# Designing a small helical binder against a polyketide cyclase

The surface covered by the binder is mostly one greasy, aromatic-rich helix near the end of the target's chain, edged with lysines and flanked by a few residues from neighboring loops and a strand. The target is a polyketide cyclase from Bacillota, and the sequence used may be one domain of it. The binder is a 63-residue protein of three helices.

The target sequence was: MVSVSTFAEFDCDIKYVWQAVTSLTDYSWRSGIKNIIIGKDNKQFDEHTKDGFVTHFKITKFKPYDFYEFDMENDNLTGRWKGKFIFSGGRTFVEFTEEASAKKFYIKPFLKAYLKSQQKIYIADLKKKLEKYSHRRNKK

The starting binder sequence was: MESKEDEKDAKKAIKILRRLGRGSPEAKILIKEVKKYIKTGDYSSMPSLFYAIVKFFDEIVEE

Modelled complex:
Amino acid sequence: MVSVSTFAEFDCDIKYVWQAVTSLTDYSWRSGIKNIIIGKDNKQFDEHTKDGFVTHFKITKFKPYDFYEFDMENDNLTGRWKGKFIFSGGRTFVEFTEEASAKKFYIKPFLKAYLKSQQKIYIADLKKKLEKYSHRRNKK
Amino acid sequence: MESKEDEKDAKKAIKILRRLGRGSPEAKILIKEVKKYIKTGDYSSMPSLFYAIVKFFDEIVEE
Repeated sequence: MVSVSTFAEFDCDIKYVWQAVTSLTDYSWRSGIKNIIIGKDNKQFDEHTKDGFVTHFKITKFKPYDFYEFDMENDNLTGRWKGKFIFSGGRTFVEFTEEASAKKFYIKPFLKAYLKSQQKIYIADLKKKLEKYSHRRNKK
Repeated sequence: MESKEDEKDAKKAIKILRRLGRGSPEAKILIKEVKKYIKTGDYSSMPSLFYAIVKFFDEIVEE
């Protein structure tokens, strides 16, 4: 099992960060995602990547503007993602943690680097998505 | 985005690619890309590299 955590801050209201992270329909801002197919009761969804991976997700915790958690599974790995959200001083702070285990021995040495790269790409995409809501954009 | 732990994992990955890839052209390409990742820290290419590695080994196992 490997664990990767990323901390980030956004110069915008928490509602924009929360909506971007939790939306199952507004995902065009994410690099590498082909589509998301929503399952039963909006608690399950499948992500199809442009590279051809299909990952099955099940939302396990959903506390608006506070905490978001889901389990994930595909042929290569099983895992859990956790997002903590805090609004303070006009800024939104997040901590995203992904814990995963490789199902295949030849994937094990690549898994941590893969997860770290995916988190870095995700945060970069999210910052780009939210740039128009940033207070810093209009400094004068 | 490179750390000593990331470099250690990448070197292990190269050893596995050499051993199981048996000098194939495909394995040599993947090893080159892993080495490029170590040198540049270019995380944006890692998901595609990961997919290519998974596909390569899956085909070997199924053959």

On the target, Tyr106, Ile107, Pro109, Phe110, Ala113 and Tyr114 formed the nonpolar center of the site, with Phe53 beside them. Lys104, Lys112, Lys116 and Lys120 supplied positive charge around it. The binder met this surface mainly with its first and third helices. The third helix laid Phe50, Ile53, Val54 and Phe57 along the nonpolar center, while Glu5, Asp6 and Asp58 formed salt bridges with Lys112, Lys116 and Lys104.

Each design below altered one or two binder residues and was compared with the working design, meaning the best one so far. Both the structures and the effects on binding were calculated from models, and none has been tested in the laboratory.

## 1. Leucine in place of Phe57

The first design put leucine in place of Phe57, on the third helix. With this substitution, the binder's engagement with the target was predicted to be greatly enhanced, and leucine was carried forward.

Phe57 had rested against the target's Tyr106, and Leu57 did the same with a smaller, non-aromatic side chain. Elsewhere, the binder's Leu20 lost its contact with the target's Phe105. The contacts therefore do not account for so large a gain. Leucine may simply have fitted this nonpolar spot with less crowding.

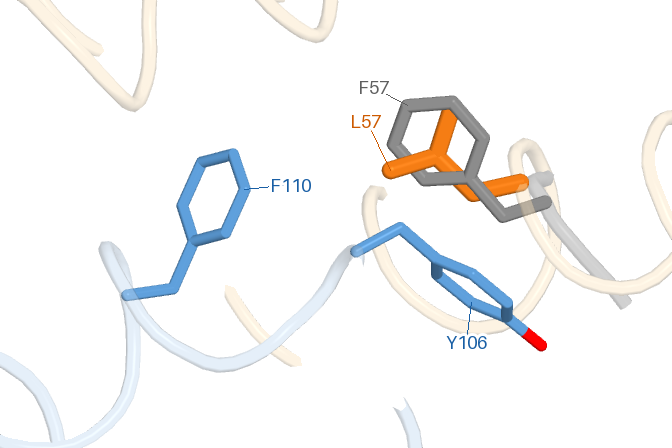
Leucine in place of Phe57, with the old side chain in gray, the new one in orange, and the target's Tyr106 and Phe110 in blue. Each close-up shows one of several predicted models, with close polar atoms joined by dashes; only those that persist from model to model count as bonds in the text.

## 2. Tryptophan in place of Ile53

Next came tryptophan in place of Ile53, which faced the target's Phe110 from the third helix. The variant was modeled as a weaker binder than the working design, so Ile53 was kept.

Trp53 still touched Phe110, and its side chain added a hydrogen bond to the backbone of the target's Tyr106. The binder's Val34, Met46 and Leu49 also gained contact with Phe110. On contacts alone this looked like an improvement, so they do not explain the loss. One possibility is that the much larger tryptophan could be housed only at a cost to the surrounding fit.

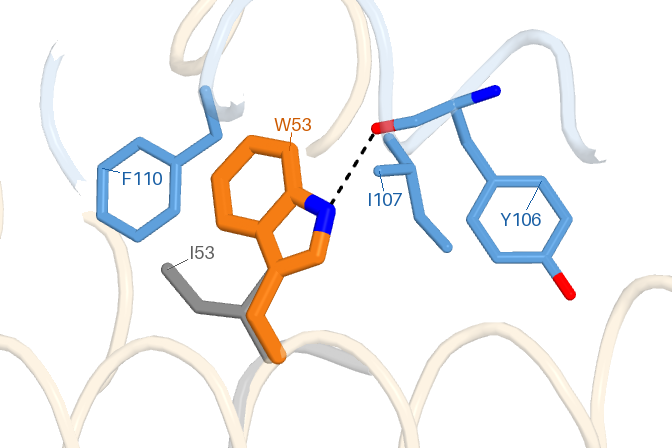
Tryptophan in place of Ile53, shown with the target's Tyr106, Ile107 and Phe110.

## 3. Leucine in place of Phe50

The binder was then altered by leucine in place of Phe50, in the middle of the third helix. Its grip on the target was predicted to be much looser, and Phe50 stayed.

Phe50 had touched three aromatic residues of the target: Phe53, Phe110 and Tyr114. Leu50 kept the last two but lost Phe53. Farther away, Glu5 lost its salt bridge with Lys112 and Lys12 its contact with Pro109, while the backbone of Tyr43 gained a hydrogen bond to Ser117. The likeliest reason for the drop is the loss of an aromatic ring from a largely aromatic pocket.

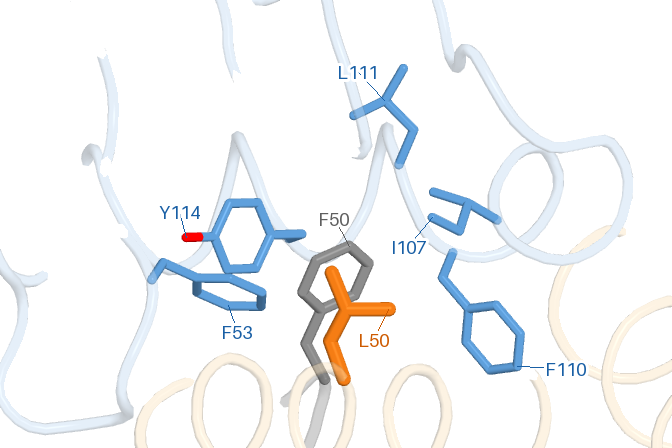
Leucine in place of Phe50, shown with the target's Phe53, Ile107, Phe110, Leu111 and Tyr114.

## 4. Leucine in place of Ile16, with phenylalanine in place of Leu17

Two neighbors on the first helix changed together: leucine in place of Ile16 and phenylalanine in place of Leu17. With both substitutions, engagement with the target was predicted to be severely impaired, and neither was kept.

The direct contacts hardly changed. Residue 16 still met the target's Tyr106 and Pro109, and residue 17 still met Phe110. The losses lay elsewhere, where Lys12 no longer reached Pro109 and Met46 no longer reached Tyr114. The bulkier ring at position 17 may have disturbed the packing, but the design cannot separate its effect from that of Leu16.

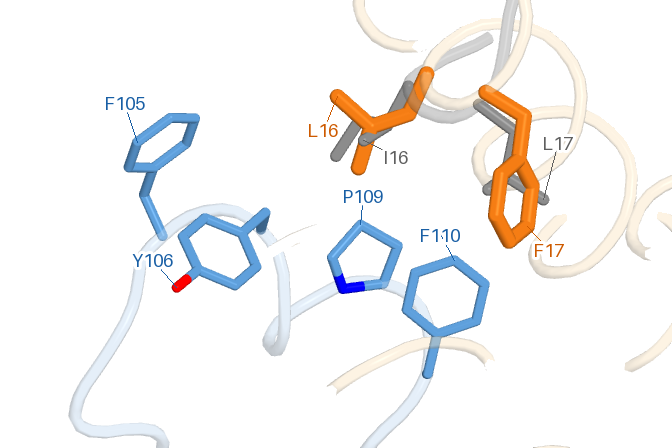
Leucine in place of Ile16 and phenylalanine in place of Leu17, shown with the target's Phe105, Tyr106, Pro109 and Phe110.

## 5. Tyrosine in place of Met46

This design placed tyrosine in place of Met46, near the start of the third helix. The variant was expected to bind more strongly than the working design, and it became the new one.

Met46 had made nonpolar contact with the target's Ala113, Tyr114 and Ser117. Tyr46 held all three, and its side chain added a hydrogen bond to the backbone of Phe110. Tyrosine probably suited the spot because it joins a broad ring to a polar hydroxyl, on a surface that offers partners for both.

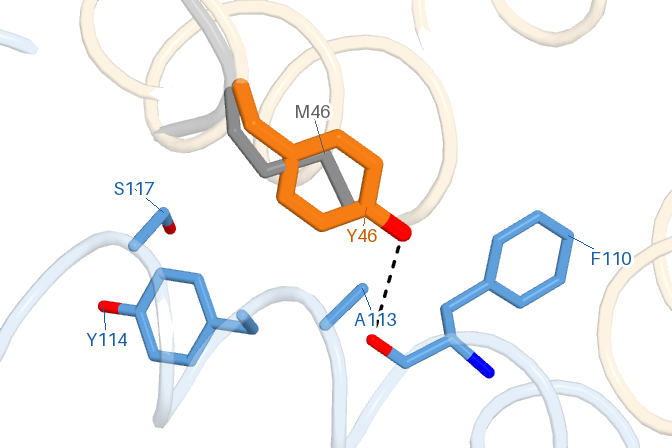
Tyrosine in place of Met46, shown with the target's Phe110, Ala113, Tyr114 and Ser117.

## 6. Phenylalanine in place of Asp6, with phenylalanine in place of Tyr51

Here the binder was altered by phenylalanine in place of Asp6, on the first helix, and phenylalanine in place of Tyr51, on the third. Its grip on the target was predicted to loosen, and both original residues were retained.

Asp6 had formed a salt bridge with the target's Lys116, whereas Phe6 found no lasting contact. Phe51 kept Tyr51's contacts with the target's Asp51 and Phe53 and added Gly52. Losing a negative charge opposite a lysine is the plainest candidate for the decline, though the two changes were made together.

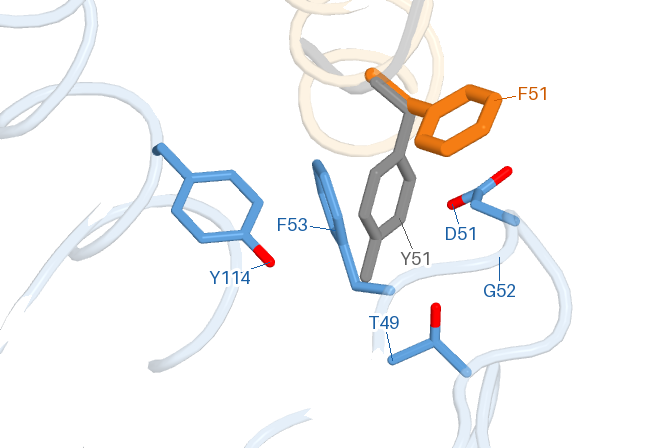
Phenylalanine in place of Tyr51, shown with the target's Thr49, Asp51, Gly52, Phe53 and Tyr114.

## 7. Phenylalanine in place of Tyr43

The next substitution was phenylalanine in place of Tyr43, at the start of the third helix. It removed only a hydroxyl group. With it, the binder's engagement with the target was predicted to be impaired, so Tyr43 remained.

Tyr43 had touched the target's Ser117, Lys120 and Ile121. Phe43 kept the first two but lost Ile121. That missing nonpolar contact may have contributed to the weaker result. No hydrogen bond from the tyrosine had been seen, so none was lost.

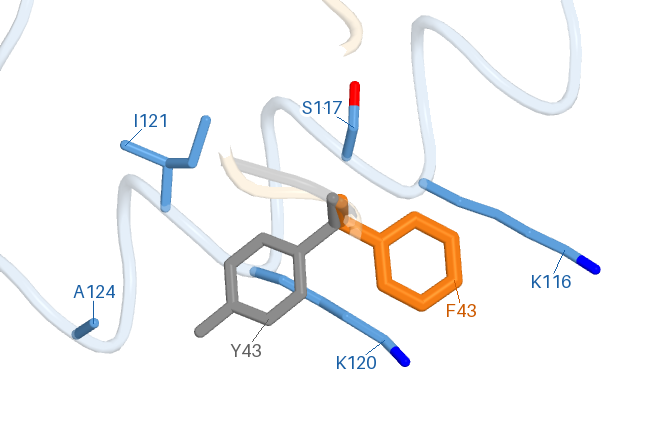
Phenylalanine in place of Tyr43, shown with the target's Lys116, Ser117, Lys120, Ile121 and Ala124.

## 8. Glycine in place of Ala13, with valine in place of Ser44

This pair combined glycine in place of Ala13, on the first helix, with valine in place of Ser44, on the third. The variant was predicted to bind more strongly than the working design, and both substitutions were carried forward.

Ala13 had rested against the target's Phe110, while Gly13 made only faint contact with Phe110 and Pro109. Residue 44 stayed at the margin of Ile121 before and after. Nearby, Pro47 gained contact with Tyr114. These small shifts do not clearly explain the gain, and it cannot be assigned to either substitution.

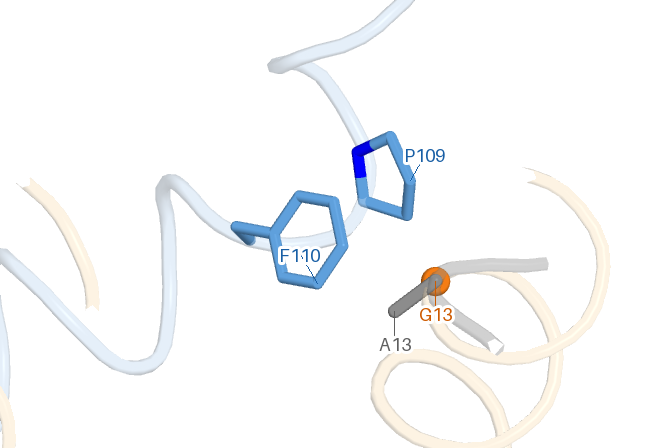
Glycine in place of Ala13, shown with the target's Pro109 and Phe110.

## 9. Lysine in place of Tyr51

Lysine in place of Tyr51 exchanged an aromatic ring for a long, positively charged chain. The binder's grip on the target was predicted to stay about as it was, and the working design was left unchanged.

Lys51 touched the same two target residues as Tyr51 had, Asp51 and Phe53. A likely reason for the even result is that lysine's long carbon chain can lie against a nonpolar ring, while its positive charge is compatible with a nearby aspartate.

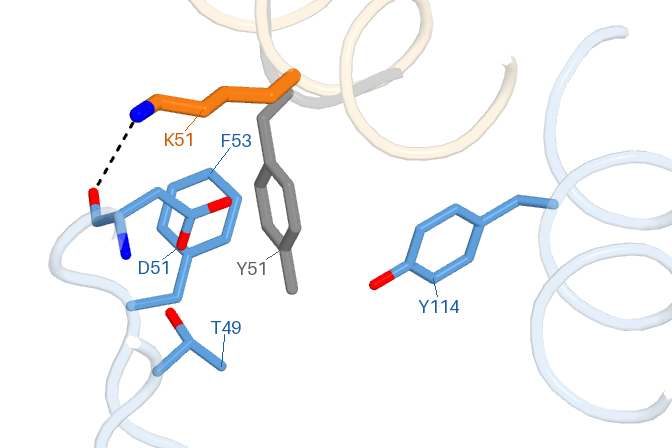
Lysine in place of Tyr51, shown with the target's Thr49, Asp51, Phe53 and Tyr114.

## 10. Threonine in place of Ser3, with glutamate in place of Lys12

Threonine in place of Ser3, in the loop before the first helix, was paired with glutamate in place of Lys12, on that helix. With both substitutions, engagement with the target was predicted to be largely preserved. Neither was adopted.

Residue 3 had no lasting contact with the target in either form. Lys12 had lain against Pro109, and Glu12 did too. Proline carries no charge, which may be why reversing the charge opposite it mattered little.

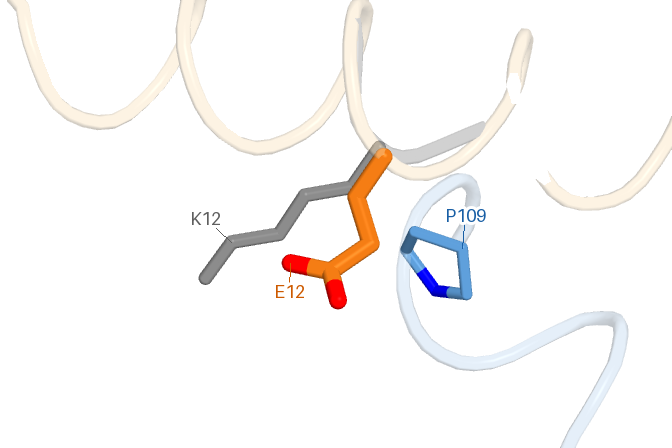
Glutamate in place of Lys12, shown with the target's Pro109.

## 11. Phenylalanine in place of Tyr43, in the updated design

Phenylalanine in place of Tyr43 was tried again, now in a binder carrying Gly13 and Val44. This time the variant was predicted to bind about as well as the working design, which kept its tyrosine.

Phe43 retained all of Tyr43's contacts, with the target's Ser117, Lys120 and Ile121. In the earlier attempt Ile121 had been lost. The difference suggests that the ring's contacts matter more here than the hydroxyl, and that the rest of the binder influences whether they are kept.

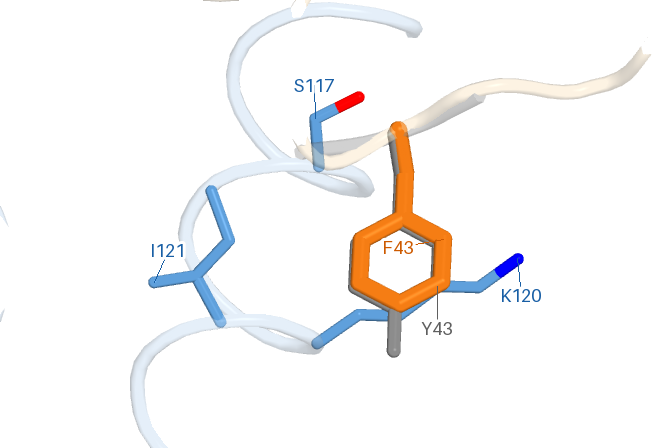
Phenylalanine in place of Tyr43, shown with the target's Ser117, Lys120 and Ile121.

## 12. Glutamate in place of Tyr43, with methionine in place of Phe50

Two aromatic residues of the third helix were replaced at once, with glutamate in place of Tyr43 and methionine in place of Phe50. The binder's grip on the target was predicted to be far looser, and both aromatics stayed.

Glu43 kept contact with the target's Ser117 and Lys120 but lost Ile121, and no salt bridge to Lys120 appeared. Met50 still met Phe110 and Tyr114 and even gained Ile107. The shared feature was the loss of aromatic rings. Leucine alone at position 50 had also been costly, but the shares of these two substitutions remain unknown.

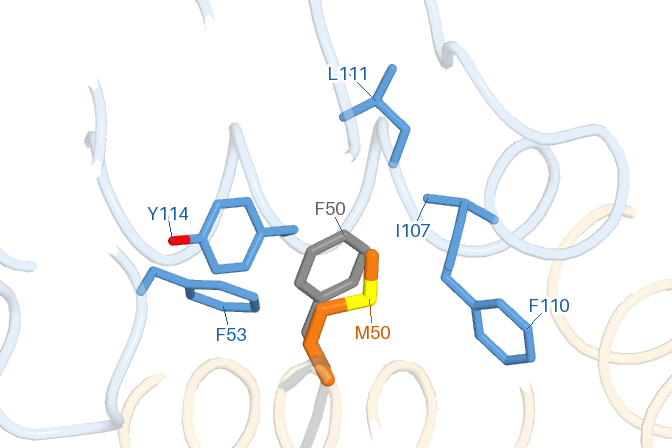
Methionine in place of Phe50, shown with the target's Phe53, Ile107, Phe110, Leu111 and Tyr114.

## 13. Phenylalanine in place of Tyr43, with phenylalanine in place of Tyr51

This design removed two hydroxyl groups, with phenylalanine in place of Tyr43 and phenylalanine in place of Tyr51. Engagement with the target was predicted to be preserved, and the working design stood.

Phe43 again held the target's Ser117, Lys120 and Ile121. Phe51 kept Asp51 and Phe53 and added Gly52. Both rings stayed in contact, so the hydroxyls were probably of little importance in this setting.

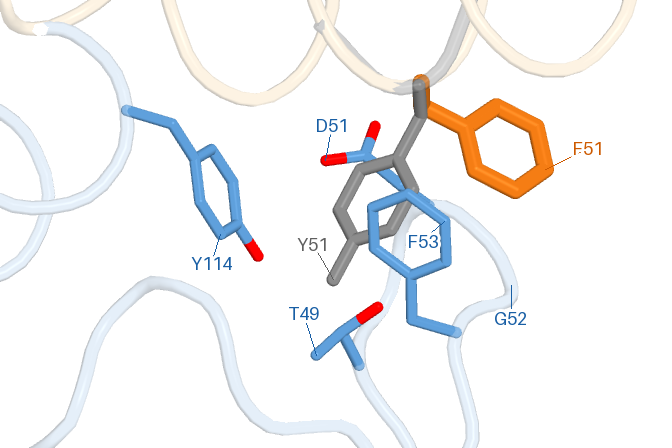
Phenylalanine in place of Tyr51, shown with the target's Thr49, Asp51, Gly52, Phe53 and Tyr114.

## 14. Glutamate in place of Lys12

Glutamate in place of Lys12 was now tested alone. The variant was predicted to bind on par with the working design, and Lys12 was kept.

The contact with the target's Pro109 became fainter, yet the outcome hardly moved. This suggests that the contact contributes little, whichever charge the side chain carries.

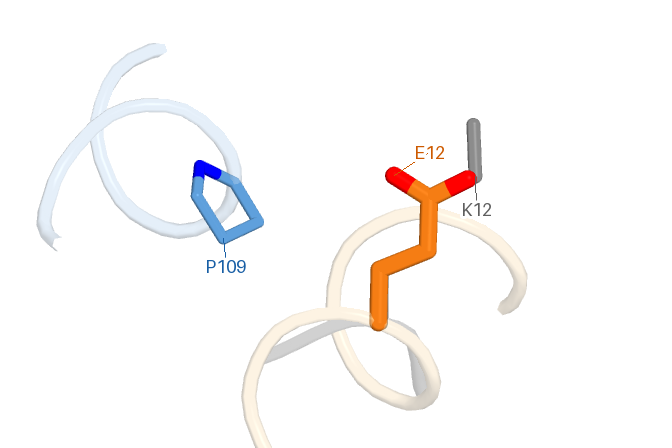
Glutamate in place of Lys12 on its own, shown with the target's Pro109.

## 15. Histidine in place of Pro47, with arginine in place of Lys55

The binder was altered by histidine in place of Pro47 and arginine in place of Lys55, both on the third helix. Its grip on the target was predicted to loosen, and neither substitution was kept.

Pro47 had touched the target's Tyr114, Ser117, Gln118 and Ile121. His47 lost Ser117, as did the neighboring Tyr46. Arg55 gained what Lys55 had lacked: contact with Phe53 and a side-chain hydrogen bond to the backbone of Asp51. Those gains did not make up for the change overall. The more polar histidine may have suited the spot less well than proline, but the pair was not separated.

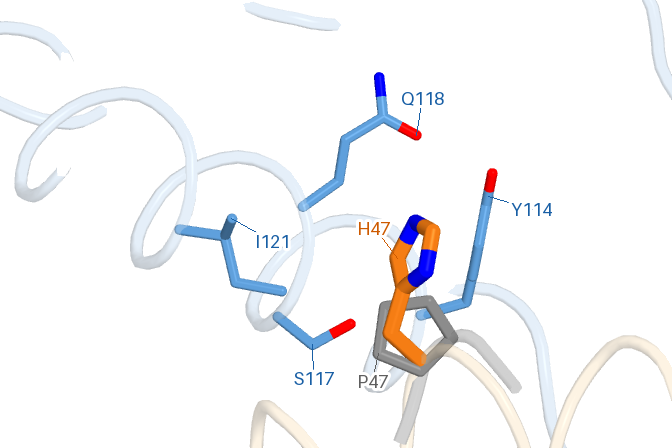
Histidine in place of Pro47, shown with the target's Tyr114, Ser117, Gln118 and Ile121.

## 16. Phenylalanine in place of Tyr37

Phenylalanine in place of Tyr37 changed the second helix's contact with the target. With this substitution, engagement was predicted to be essentially preserved, and Tyr37 stayed in the working design.

Both side chains rested against the target's Ala113, a small nonpolar residue that probably had no use for the hydroxyl. Around them, Tyr43 gained Ala113, Lys116 and a hydrogen bond from its own backbone to Ser117, but lost Ile121. Pro47 lost Gln118. These gains and losses may have balanced.

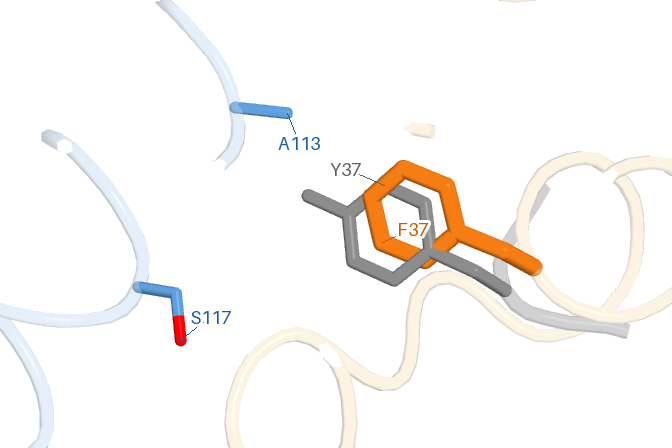
Phenylalanine in place of Tyr37, shown with the target's Ala113 and Ser117.

## 17. Threonine in place of Ser3

Threonine in place of Ser3 was also examined alone. The variant was predicted to match the working design, and Ser3 was retained.

Neither side chain made lasting contact with the target. Adding one methyl group at a position away from the interface would be expected to change little.

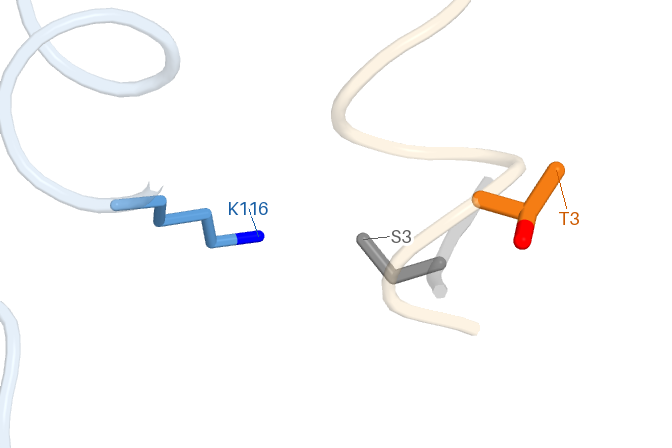
Threonine in place of Ser3, shown with the target's Lys116.

## The best design

The best design overall was the one reached with glycine in place of Ala13 and valine in place of Ser44, which also carried Leu57 and Tyr46. Its binding was predicted to be far stronger than that of the starting binder.

The final binder sequence was: MESKEDEKDAKKGIKILRRLGRGSPEAKILIKEVKKYIKTGDYVSYPSLFYAIVKFLDEIVEE

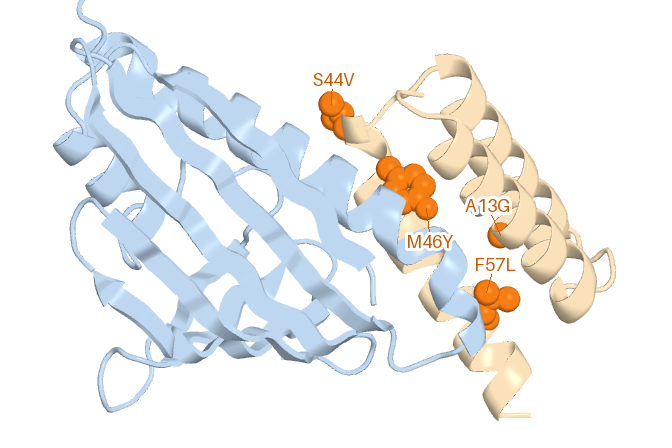
The whole final complex, with the target in pale blue, the binder in pale orange, and the side chains that differ from the start as orange spheres.

## What this target wants from a binder

The predictions favor a third helix that fills the target's nonpolar center with well-fitted side chains. Position 50 called for phenylalanine, against Phe110 and Tyr114. Leucine there was costly, and methionine fared badly in a pair. Position 46 favored tyrosine, which combined nonpolar contact with a hydrogen bond to the backbone of Phe110. Position 57 favored leucine beside Tyr106, and position 53 favored isoleucine over bulky tryptophan.

Position 43 was best kept aromatic. Tyrosine was the safer choice, since phenylalanine matched it only in the later design. Position 37 accepted either ring, and position 51 tolerated tyrosine or lysine, with phenylalanine also acceptable in one pair. Positions 3 and 12 had little influence.

Around the rim, acidic residues suited the target's lysines. Replacing Asp6 probably cost a useful salt bridge, though that test included a second change. The pairings of Glu5 with Lys112 and Asp58 with Lys104 were never tested directly, but they are sensible to keep.

Some lessons stay tied to pairs: Gly13 with Val44 helped, while Leu16 with Phe17 and His47 with Arg55 hurt. The predictions advise against removing the ring at position 50, forcing extra bulk into position 53, or trusting a new contact as proof of a better fit.